The target is the ParE toxin of a type II toxin-antitoxin system from Algoriphagus: MEFVWTYNASEEYIQILEYLEKKWSLRVANKFVQDVDEKLELLLTNYYTFQKVEEKKVQKFLINKHITLFYLVEGKKIVLLHFWNNSQDPNKLSL

The starting binder is a nanobody, numbered sequentially along its chain: EVQLVESGGGLVQAGESLRLSCAASGSISSFYAIGWYRQPPGKQREGVAAILRFGSPNYAESVKGRFAISKANAKNTVYLQMNSLRPEDTAVYYCKVYSERGSYWGQGTQVTVSS

Predicted structure:
């Protein structure tokens, strides 16, 4: 099982990094990276634990209280579709 | 801090190839993302290609199939192979890195494609 980053997901991830670093701080941007890494590992663990997938159906996974990941599963691939900002105020990312 | 130096630009004819290099002063294996951007004459800077730490390379639609981004971790260098160049590819090309220590731009390298 591997992650596949679409162009949109990659661009949105980078845009969130740029916004957080510029408008808030490098620490907040780094926390976002850590949150994504931890949640992708959890997503992978859940897949191996249950070994049951809904093929080609868009699913949601909360990265943190501000960012939602949209993804789907296709064969042995987890396809990342979008990183979506649930709110327009990243001030609440000060975790 | 990370220092980035682009090289490999120049004047070429349409249809020819160039390879750009972006040499980093430190290890590139841990960067969150590395991208190539370009600024055409009189236009805003636009994304060209990116490679995330653990992801596949991604490309803007206008260069897909013609350009290829790659990295050589042992050389701390990122490359942009540009094939089948067109006059509209004329721009200053920049590399940018995103890391836990911040994001950094290179100084740019000029690519000019004549018809």
């Amino acid at each position: 099982m591997e992650f596949v980053w679409t162009y949109n997901a990659s661009e949105e991830y980078i845009q969130i990094l740029e916004y957080l670093e510029k408008k808030w701080s490098l620490r907040v941007a780094n926390k976002f990276v850590q949150d994504v890494d931890e949640k992708l590992e959890l997503l992978l663990t859940n897949y191996y634990t249950f070994q049951k997938v809904e093929e080609k159906k868009v699913q949601k996974f909360l990265i943190n209280k501000h960012i939602t990941l949209f993804y789907l599963v296709e064969g042995k691939k987890i396809v990342l579709l979008h990183f979506w900002n649930n709110s327009q105020d990243p001030n609440k990312l000060s975790l | 801090e990370v220092q980035l130096v682009e090289s490999g630009g120049g004047l070429v004819q349409a249809g020819e190839s160039l390879r750009l290099s972006c040499a980093a002063s430190g290890s590139i294996s841990s960067f969150y993302a590395i991208g190539w951007y370009r600024q055409p004459p009189g236009k805003q800077r636009e994304g060209v290609a990116a490679i995330l730490r653990f992801g596949s390379p991604n490309y803007a639609e206008s260069v897909k199939g013609r350009f290829a981004i790659s990295k050589a971790n042992a050389k701390n260098t990122v490359y942009l192979q540009m094939n089948s160049l067109r006059p509209e590819d004329t721009a200053v090309y920049y590399c940018k890195v995103y890391s836990e220590r911040g994001s950094y731009w290179g100084q740019g390298t000029q690519v000019t494609v004549s018809s």

The site spans the target's strand from Phe3 to Trp5, the loop residue Thr6, and helical surface from Tyr7 to Asp37. Hydrophobic target residues such as Ile14, Leu17 and Val33 lie among acidic ones, including Glu18, Glu21 and Asp37.

All structures and binding outcomes here come from computation, not experiment. Each trial edits the incumbent, the best design so far.

## Trial 1: positions 98 and 101

Changing tyrosine 98 to aspartate and arginine 101 to serine, both in CDR3, is predicted to strengthen binding. Tyr98 packs against target Ile14 and Glu18 and hydrogen-bonds to the latter. Asp98 instead touches target Leu17 and brings a like charge near Glu18, while position 101 grazes target Leu26 either way.

Those contacts hardly explain a gain. New ones elsewhere may, including hydrogen bonds from binder Tyr37 and Gly47 to target Glu11 and Tyr7. Both edits carry forward.

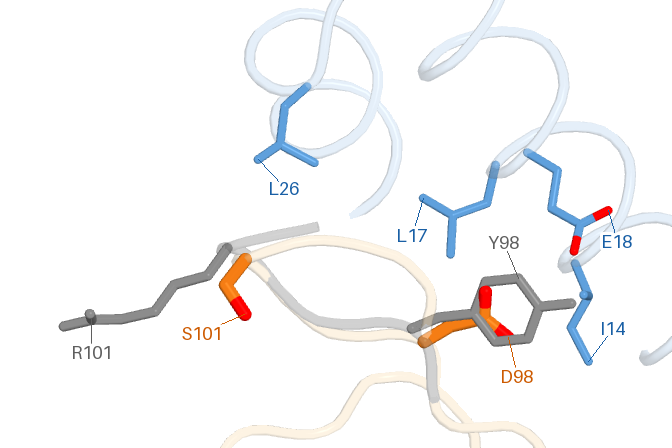
Asp98 and Ser101 with target Ile14, Leu17, Glu18 and Leu26; old side chains are gray, new ones orange and target residues blue. Dashes in these pictures mark polar contacts in a single prediction; a bond that most other predictions lack is treated as absent in the text.

## Trial 2: positions 32 and 52

Applied to the incumbent, tyrosine 32 to glutamate and leucine 52 to threonine strongly disfavor predicted binding. No reliable pose emerges. In CDR1, Tyr32 covers target Leu17, Val33 and Asn30, hydrogen-bonding to the last; in CDR2, Leu52 meets target Trp5 and Tyr13. Smaller, more polar side chains probably suit these largely hydrophobic patches poorly.

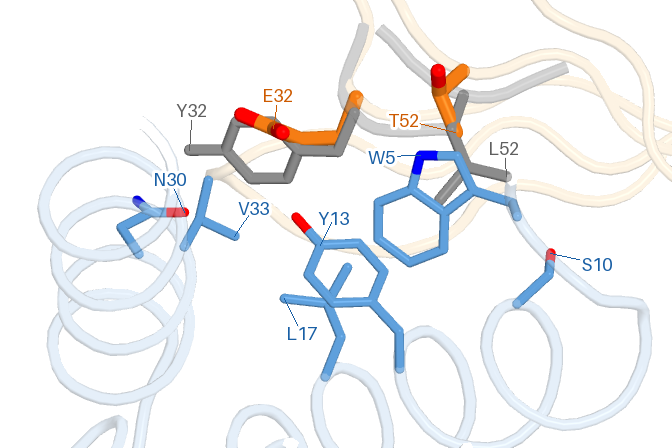
Glu32 and Thr52 overlaid on the incumbent's pose, near target Trp5, Tyr13, Leu17 and Val33.

## Trial 3: positions 52 and 56

Leucine 52 to isoleucine and serine 56 to asparagine leave predicted binding about level. Ile52 keeps target Trp5 and Tyr13 and adds Ser10 and Ile14. Where Ser56 skims target Phe3, Asn56 rests against Val4 and Trp5 and hydrogen-bonds to the Trp5 backbone. Binder Phe54 loses its own backbone bond to that residue, perhaps offsetting the gains. Neither edit is kept.

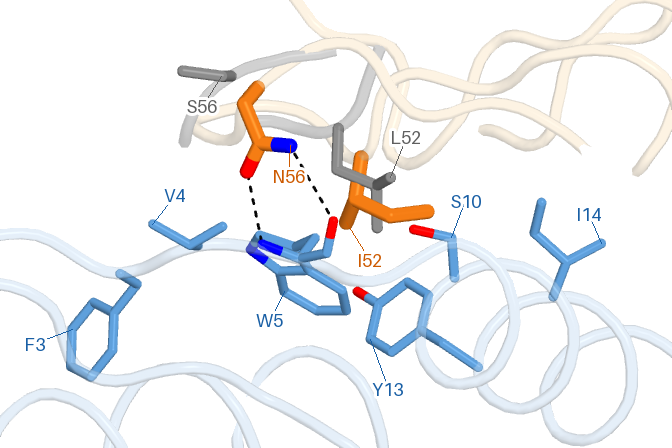
Ile52 and Asn56 with target Val4, Trp5, Ser10, Tyr13 and Ile14.

## Trial 4: positions 59 and 100

With tyrosine 59 to aspartate and glutamate 100 to proline, the modelled interaction suffers. Position 59 still only brushes target Tyr7, and Pro100 preserves the backbone hydrogen bond to target Asn30. Binder Asn58 even gains a bond to the target's Trp5 backbone, so the contacts leave the decline unexplained.

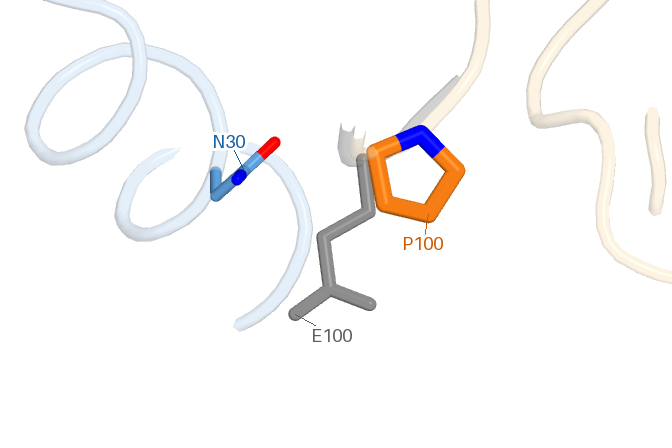
Glutamate 100 to proline, beside target Asn30.

## Trial 5: positions 58, 96 and 100

Consider asparagine 58 to serine, lysine 96 to tyrosine and glutamate 100 to asparagine. Predicted affinity falls sharply, and the binder has no dependable placement. Asn58 normally lies against target Thr6 and Tyr7 and hydrogen-bonds to Ser10, which a shorter serine may not reach. Tyrosine cannot replace the salt bridge from Lys96 to target Glu18. Either loss could matter, as could the edit at 100.

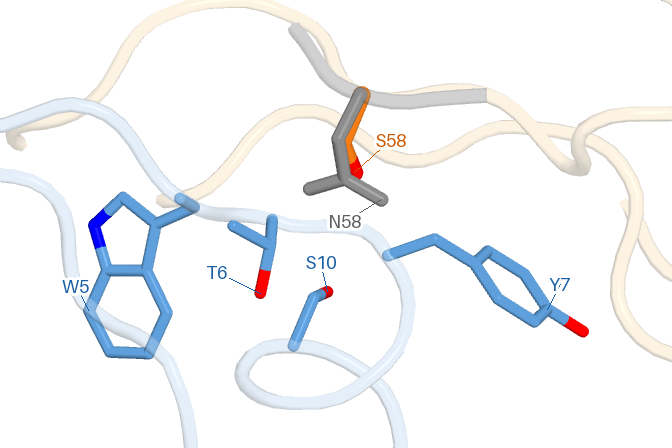
Ser58 overlaid on the incumbent's pose, near target Thr6, Tyr7 and Ser10.

## Trial 6: positions 32, 98 and 103

With tyrosine 32 to phenylalanine, aspartate 98 to glycine and serine 103 to aspartate, the binder is expected to bind far less avidly. Its pose becomes uncertain. Phe32 lacks the hydroxyl available to bond with target Asn30, and Gly98 has no side chain for target Leu17. Asp103 puts negative charge where serine hydrogen-bonds to target Glu21, inviting repulsion.

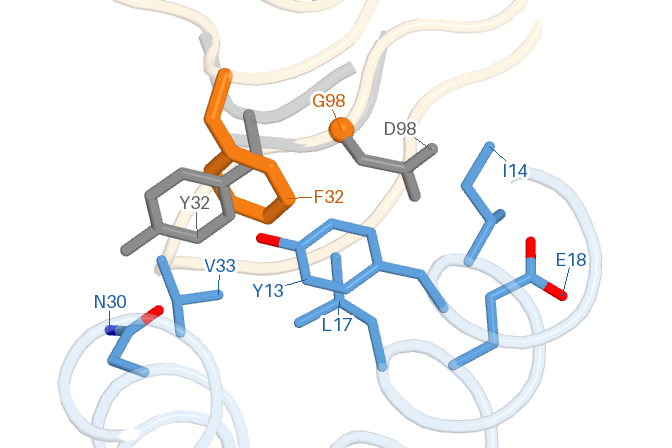
Phe32 and Gly98 overlaid on the incumbent's pose, near target Leu17, Glu18, Asn30 and Val33.

## Trial 7: positions 58, 100 and 103

Changing asparagine 58 to leucine, glutamate 100 to glycine and serine 103 to alanine greatly weakens predicted binding. No convincing complex forms. The new side chains at 58 and 103 cannot hydrogen-bond to target Ser10 and Glu21, and glycine may loosen the backbone that meets target Asn30. Their separate effects are unknown.

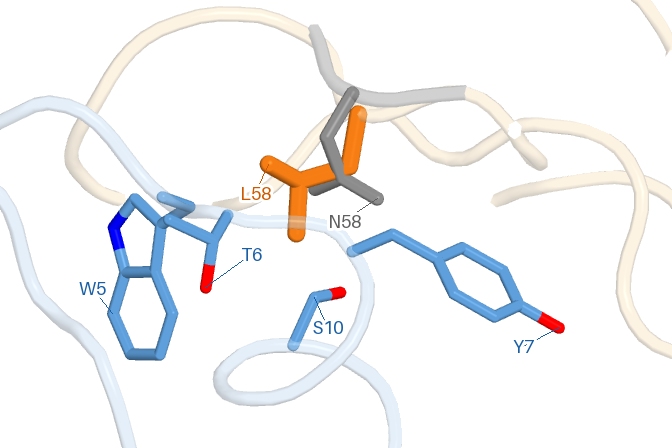
Leu58 overlaid on the incumbent's pose, near target Thr6, Tyr7 and Ser10.

## Trial 8: positions 50 and 103

Applied to the incumbent, alanine 50 to leucine and serine 103 to phenylalanine are roughly neutral for predicted binding. Ala50 hardly reaches target Ser10, whereas Leu50 contacts Tyr7, Ser10, Glu11 and Ile14. Phe103 trades the hydrogen bond to target Glu21 for packing across Leu17, Glu18, Glu21, Leu26 and Ala29.

Binder Tyr37 and Phe54 also lose hydrogen bonds, so the added surface may only compensate for lost polar contacts. The incumbent stays.

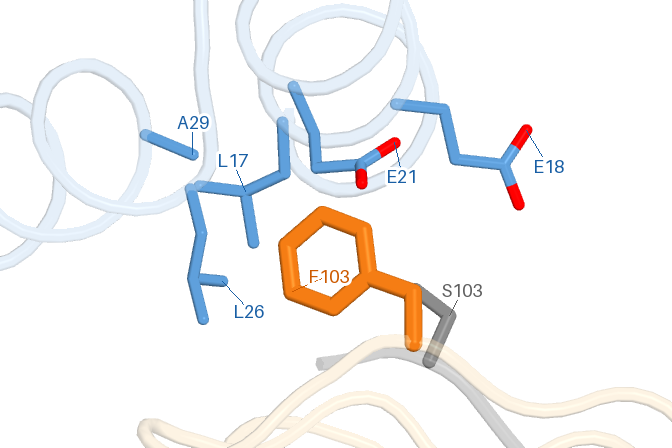
Serine 103 to phenylalanine, with target Leu17, Glu18, Glu21, Leu26 and Ala29.

## Trial 9: positions 101 and 102

Serine 101 to alanine and glycine 102 to alanine send predicted binding far down. The variant has no trustworthy pose, although both original residues only graze target Leu26, with Gly102 also near Glu21. Lost contacts explain little. Glycine permits backbone angles that alanine resists, so CDR3 may need it for its shape.

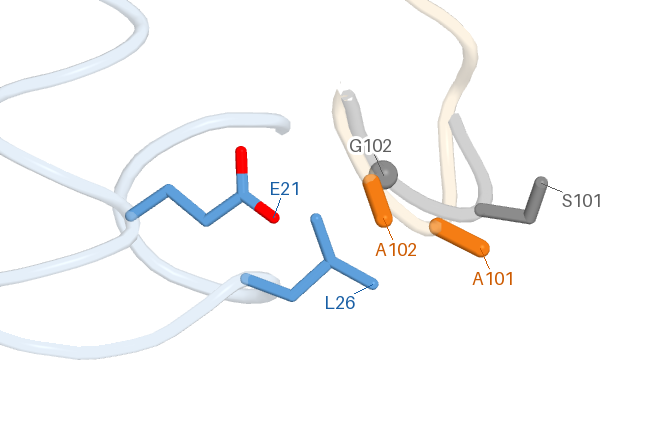
Ala101 and Ala102 overlaid on the incumbent's pose, near target Glu21 and Leu26.

## Trial 10: positions 55, 59 and 101

With glycine 55 to tyrosine, tyrosine 59 to phenylalanine and serine 101 to aspartate, the modelled interaction suffers badly. The binder's placement is unreliable. All these positions start with only glancing contacts: Gly55 with target Phe3 and Trp5, Tyr59 with Tyr7, and Ser101 with Leu26. A bulky ring at 55 might crowd the target's strand or distort CDR2.

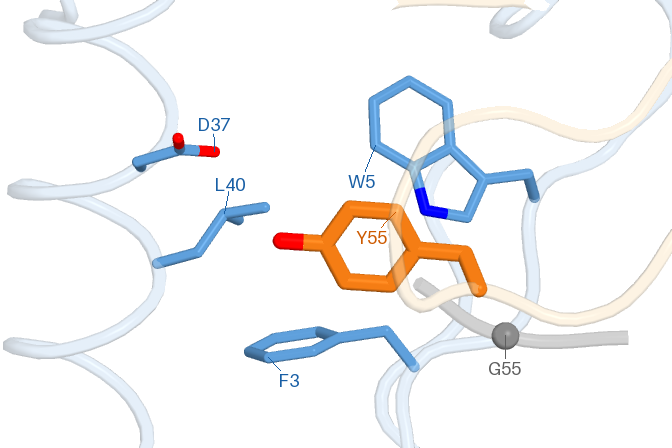
Glycine 55 to tyrosine, with target Phe3, Trp5, Asp37 and Leu40.

## Trial 11: positions 32 and 103

Consider tyrosine 32 to isoleucine and serine 103 to glycine. Predicted affinity is essentially unchanged. Ile32 gives up target Leu17 and Asn30 but keeps Val33 and reaches Tyr13. Gly103 loses the hydrogen bond to target Glu21. Neither original side chain seems indispensable, and hydrophobic packing at 32 may be enough here. The edits are not retained.

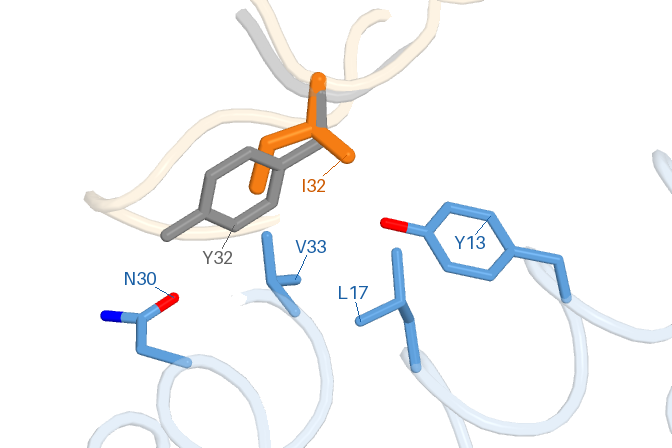
Tyrosine 32 to isoleucine, with target Tyr13, Leu17, Asn30 and Val33.

## Trial 12: positions 52, 54 and 58

With leucine 52 to histidine, phenylalanine 54 to tyrosine and asparagine 58 to arginine, the binder is expected to hold the target far less tightly. No credible pose is found. His52 brings polarity to target Trp5 and Tyr13, and Tyr54 adds a hydroxyl where phenylalanine meets target Phe3 and Leu40. Arginine may be too long for asparagine's place beside target Ser10. Any of these could contribute.

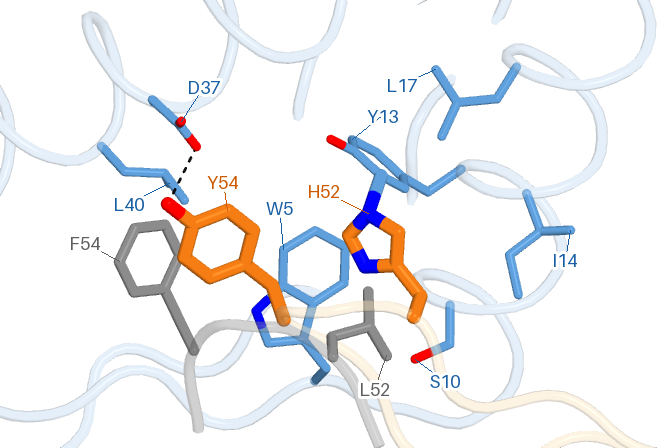
His52 and Tyr54 with target Trp5, Tyr13, Asp37 and Leu40.

## Trial 13: positions 32 and 98

Changing tyrosine 32 to glycine and aspartate 98 to glutamate severely weakens predicted binding. The pose is again unresolved. Glycine removes the side chain covering target Leu17 and Val33, offering none of isoleucine's substitute packing. The longer glutamate might also push its charge closer to target Glu18.

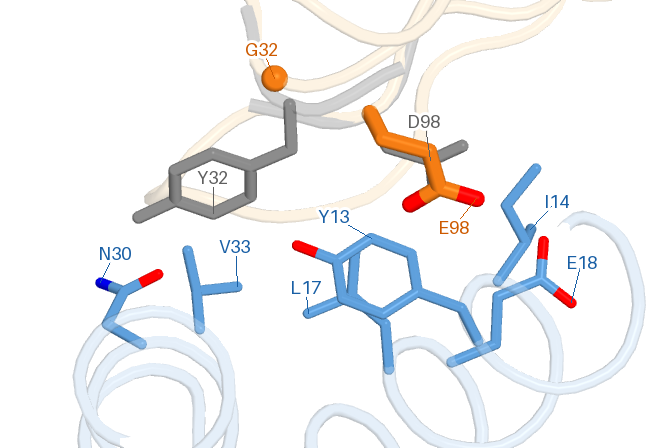
Gly32 and Glu98 overlaid on the incumbent's pose, near target Leu17, Glu18 and Val33.

## Trial 14: positions 54 and 98

Applied to the incumbent, phenylalanine 54 to serine and aspartate 98 to tyrosine disfavor predicted binding. Ser54 abandons the packing on target Phe3 and Leu40 and the backbone bond to Trp5. Tyr98 removes the like charge and rests on target Leu17 and Glu18, but binder Tyr37 and Gly47 lose their hydrogen bonds. Losing the ring at 54 is a plausible cause, though it is not tested alone.

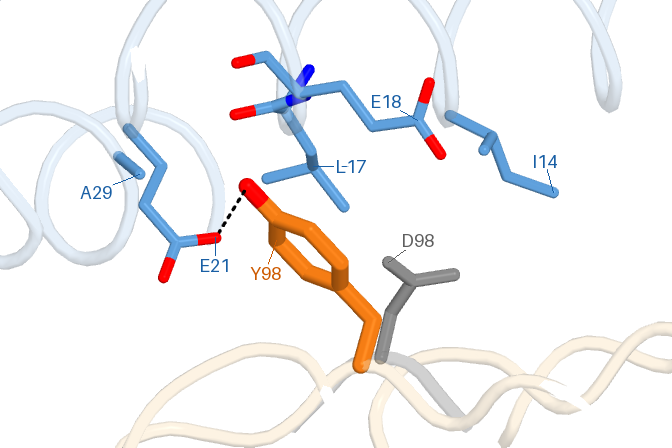
Aspartate 98 to tyrosine, with target Ile14, Leu17 and Glu18.

## Trial 15: positions 55 and 59

Glycine 55 to lysine and tyrosine 59 to leucine lower predicted binding steeply. No well-defined complex results. As in trial 10, only light contacts with target Phe3, Trp5 and Tyr7 are at stake, which suggests an effect on CDR2's shape. Both trials change 55 and 59 together, so neither position can be singled out.

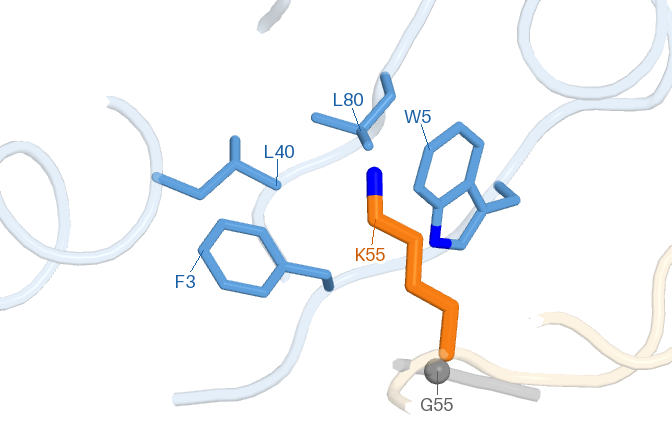
Lys55 overlaid on the incumbent's pose, near target Phe3, Trp5 and Leu40.

## Trial 16: positions 52, 56 and 98

With leucine 52 to isoleucine, serine 56 to asparagine and aspartate 98 to tryptophan, the modelled interaction benefits. Ile52 again extends to target Ser10 and Ile14, and Asn56 bonds to the Trp5 backbone. Trp98 replaces the like charge with a broad ring that lies across target Ile14, Leu17 and Glu18 and hydrogen-bonds to Glu18. Binder Asn58 gains bonds to the target backbone at Trp5 and Tyr7, while binder Tyr37, Gly47 and Phe54 lose their hydrogen bonds.

The edits at 52 and 56 are neutral in trial 3, so Trp98 makes the difference in this background, probably because it offers both a hydrophobic face and a hydrogen-bond donor. All three edits carry forward.

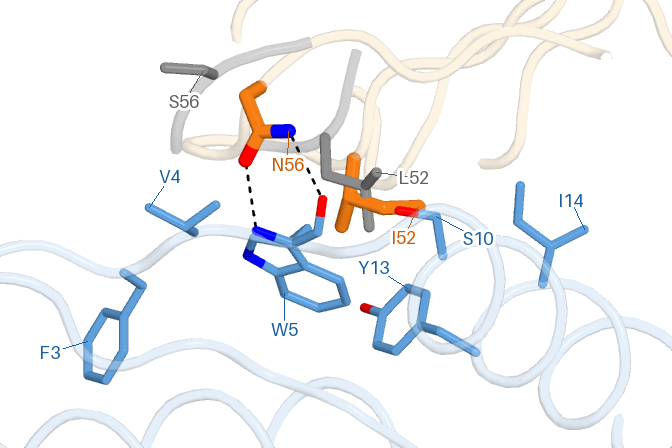
Ile52 and Asn56 with target Trp5, Ser10, Tyr13 and Ile14.

## Trial 17: positions 52 and 100

Consider isoleucine 52 to leucine and glutamate 100 to tyrosine. Predicted affinity is much lower. Leu52 touches the same target residues as isoleucine, and Tyr100 keeps the backbone bond to target Asn30 while adding packing on Asn30 and Val33.

However, binder Tyr32, Ala33 and Asn56 lose their packing on target Asn30, Ile14 and Trp5, respectively. The new ring may compete with Tyr32, but the contacts explain so large a drop only in part.

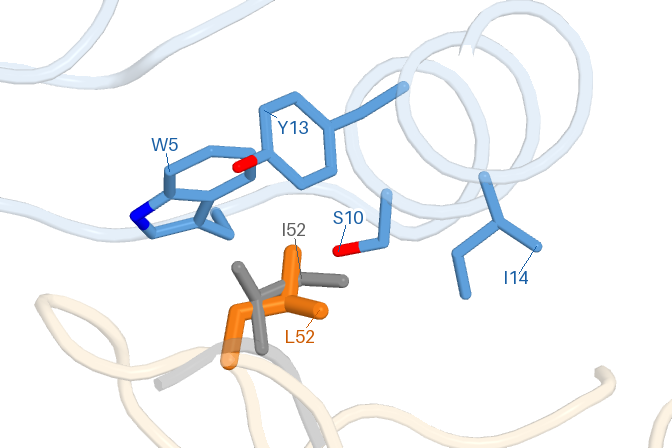
Isoleucine 52 to leucine, with target Trp5, Ser10, Tyr13 and Ile14.

## The final design

The best design comes from trial 16 and differs from the start by Ile52, Asn56, Trp98 and Ser101. It has a confidently modelled interface and is predicted to bind far better than the starting nanobody.

Its sequence is: EVQLVESGGGLVQAGESLRLSCAASGSISSFYAIGWYRQPPGKQREGVAAIIRFGNPNYAESVKGRFAISKANAKNTVYLQMNSLRPEDTAVYYCKVWSESGSYWGQGTQVTVSS

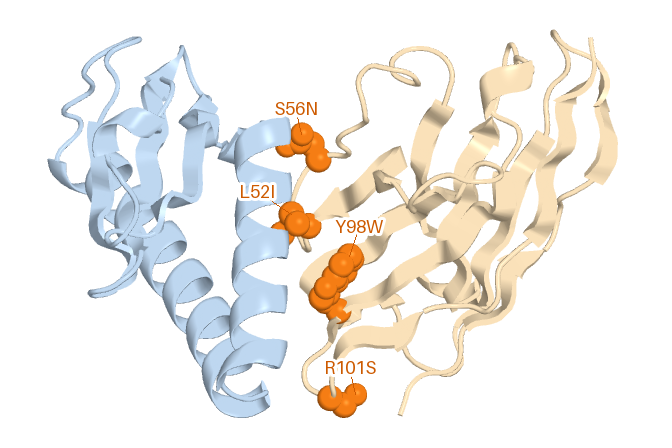
The final complex, with the target pale blue, the binder pale orange and side chains that differ from the start as orange spheres.

## What the target wants

The predictions favor hydrophobic cover with well-placed polar partners. The clearest case is binder Trp98, spanning target Ile14 and Leu17 while bonding to Glu18. They also favor leucine or isoleucine at 52 against target Trp5 and Tyr13, phenylalanine at 54, and tyrosine at 32 over target Leu17 and Val33, with isoleucine a possible substitute.

Around that core, binder Asn56 and Asn58 bond to the target backbone, and Asn58 also to Ser10. Binder Arg53 and Lys96 form salt bridges with target Asp37 and Glu18. Position 103 is more forgiving, accepting glycine or phenylalanine in some combinations.

The predictions disfavor variants that make 32, 52 or 54 small or more polar, or that replace Gly55, Asn58, Tyr59, Lys96, Glu100 or Gly102. These warnings are tentative because the edits come in groups. Extra contact alone does not reliably improve predicted binding, and residues that scarcely touch the target may still hold the loops in shape.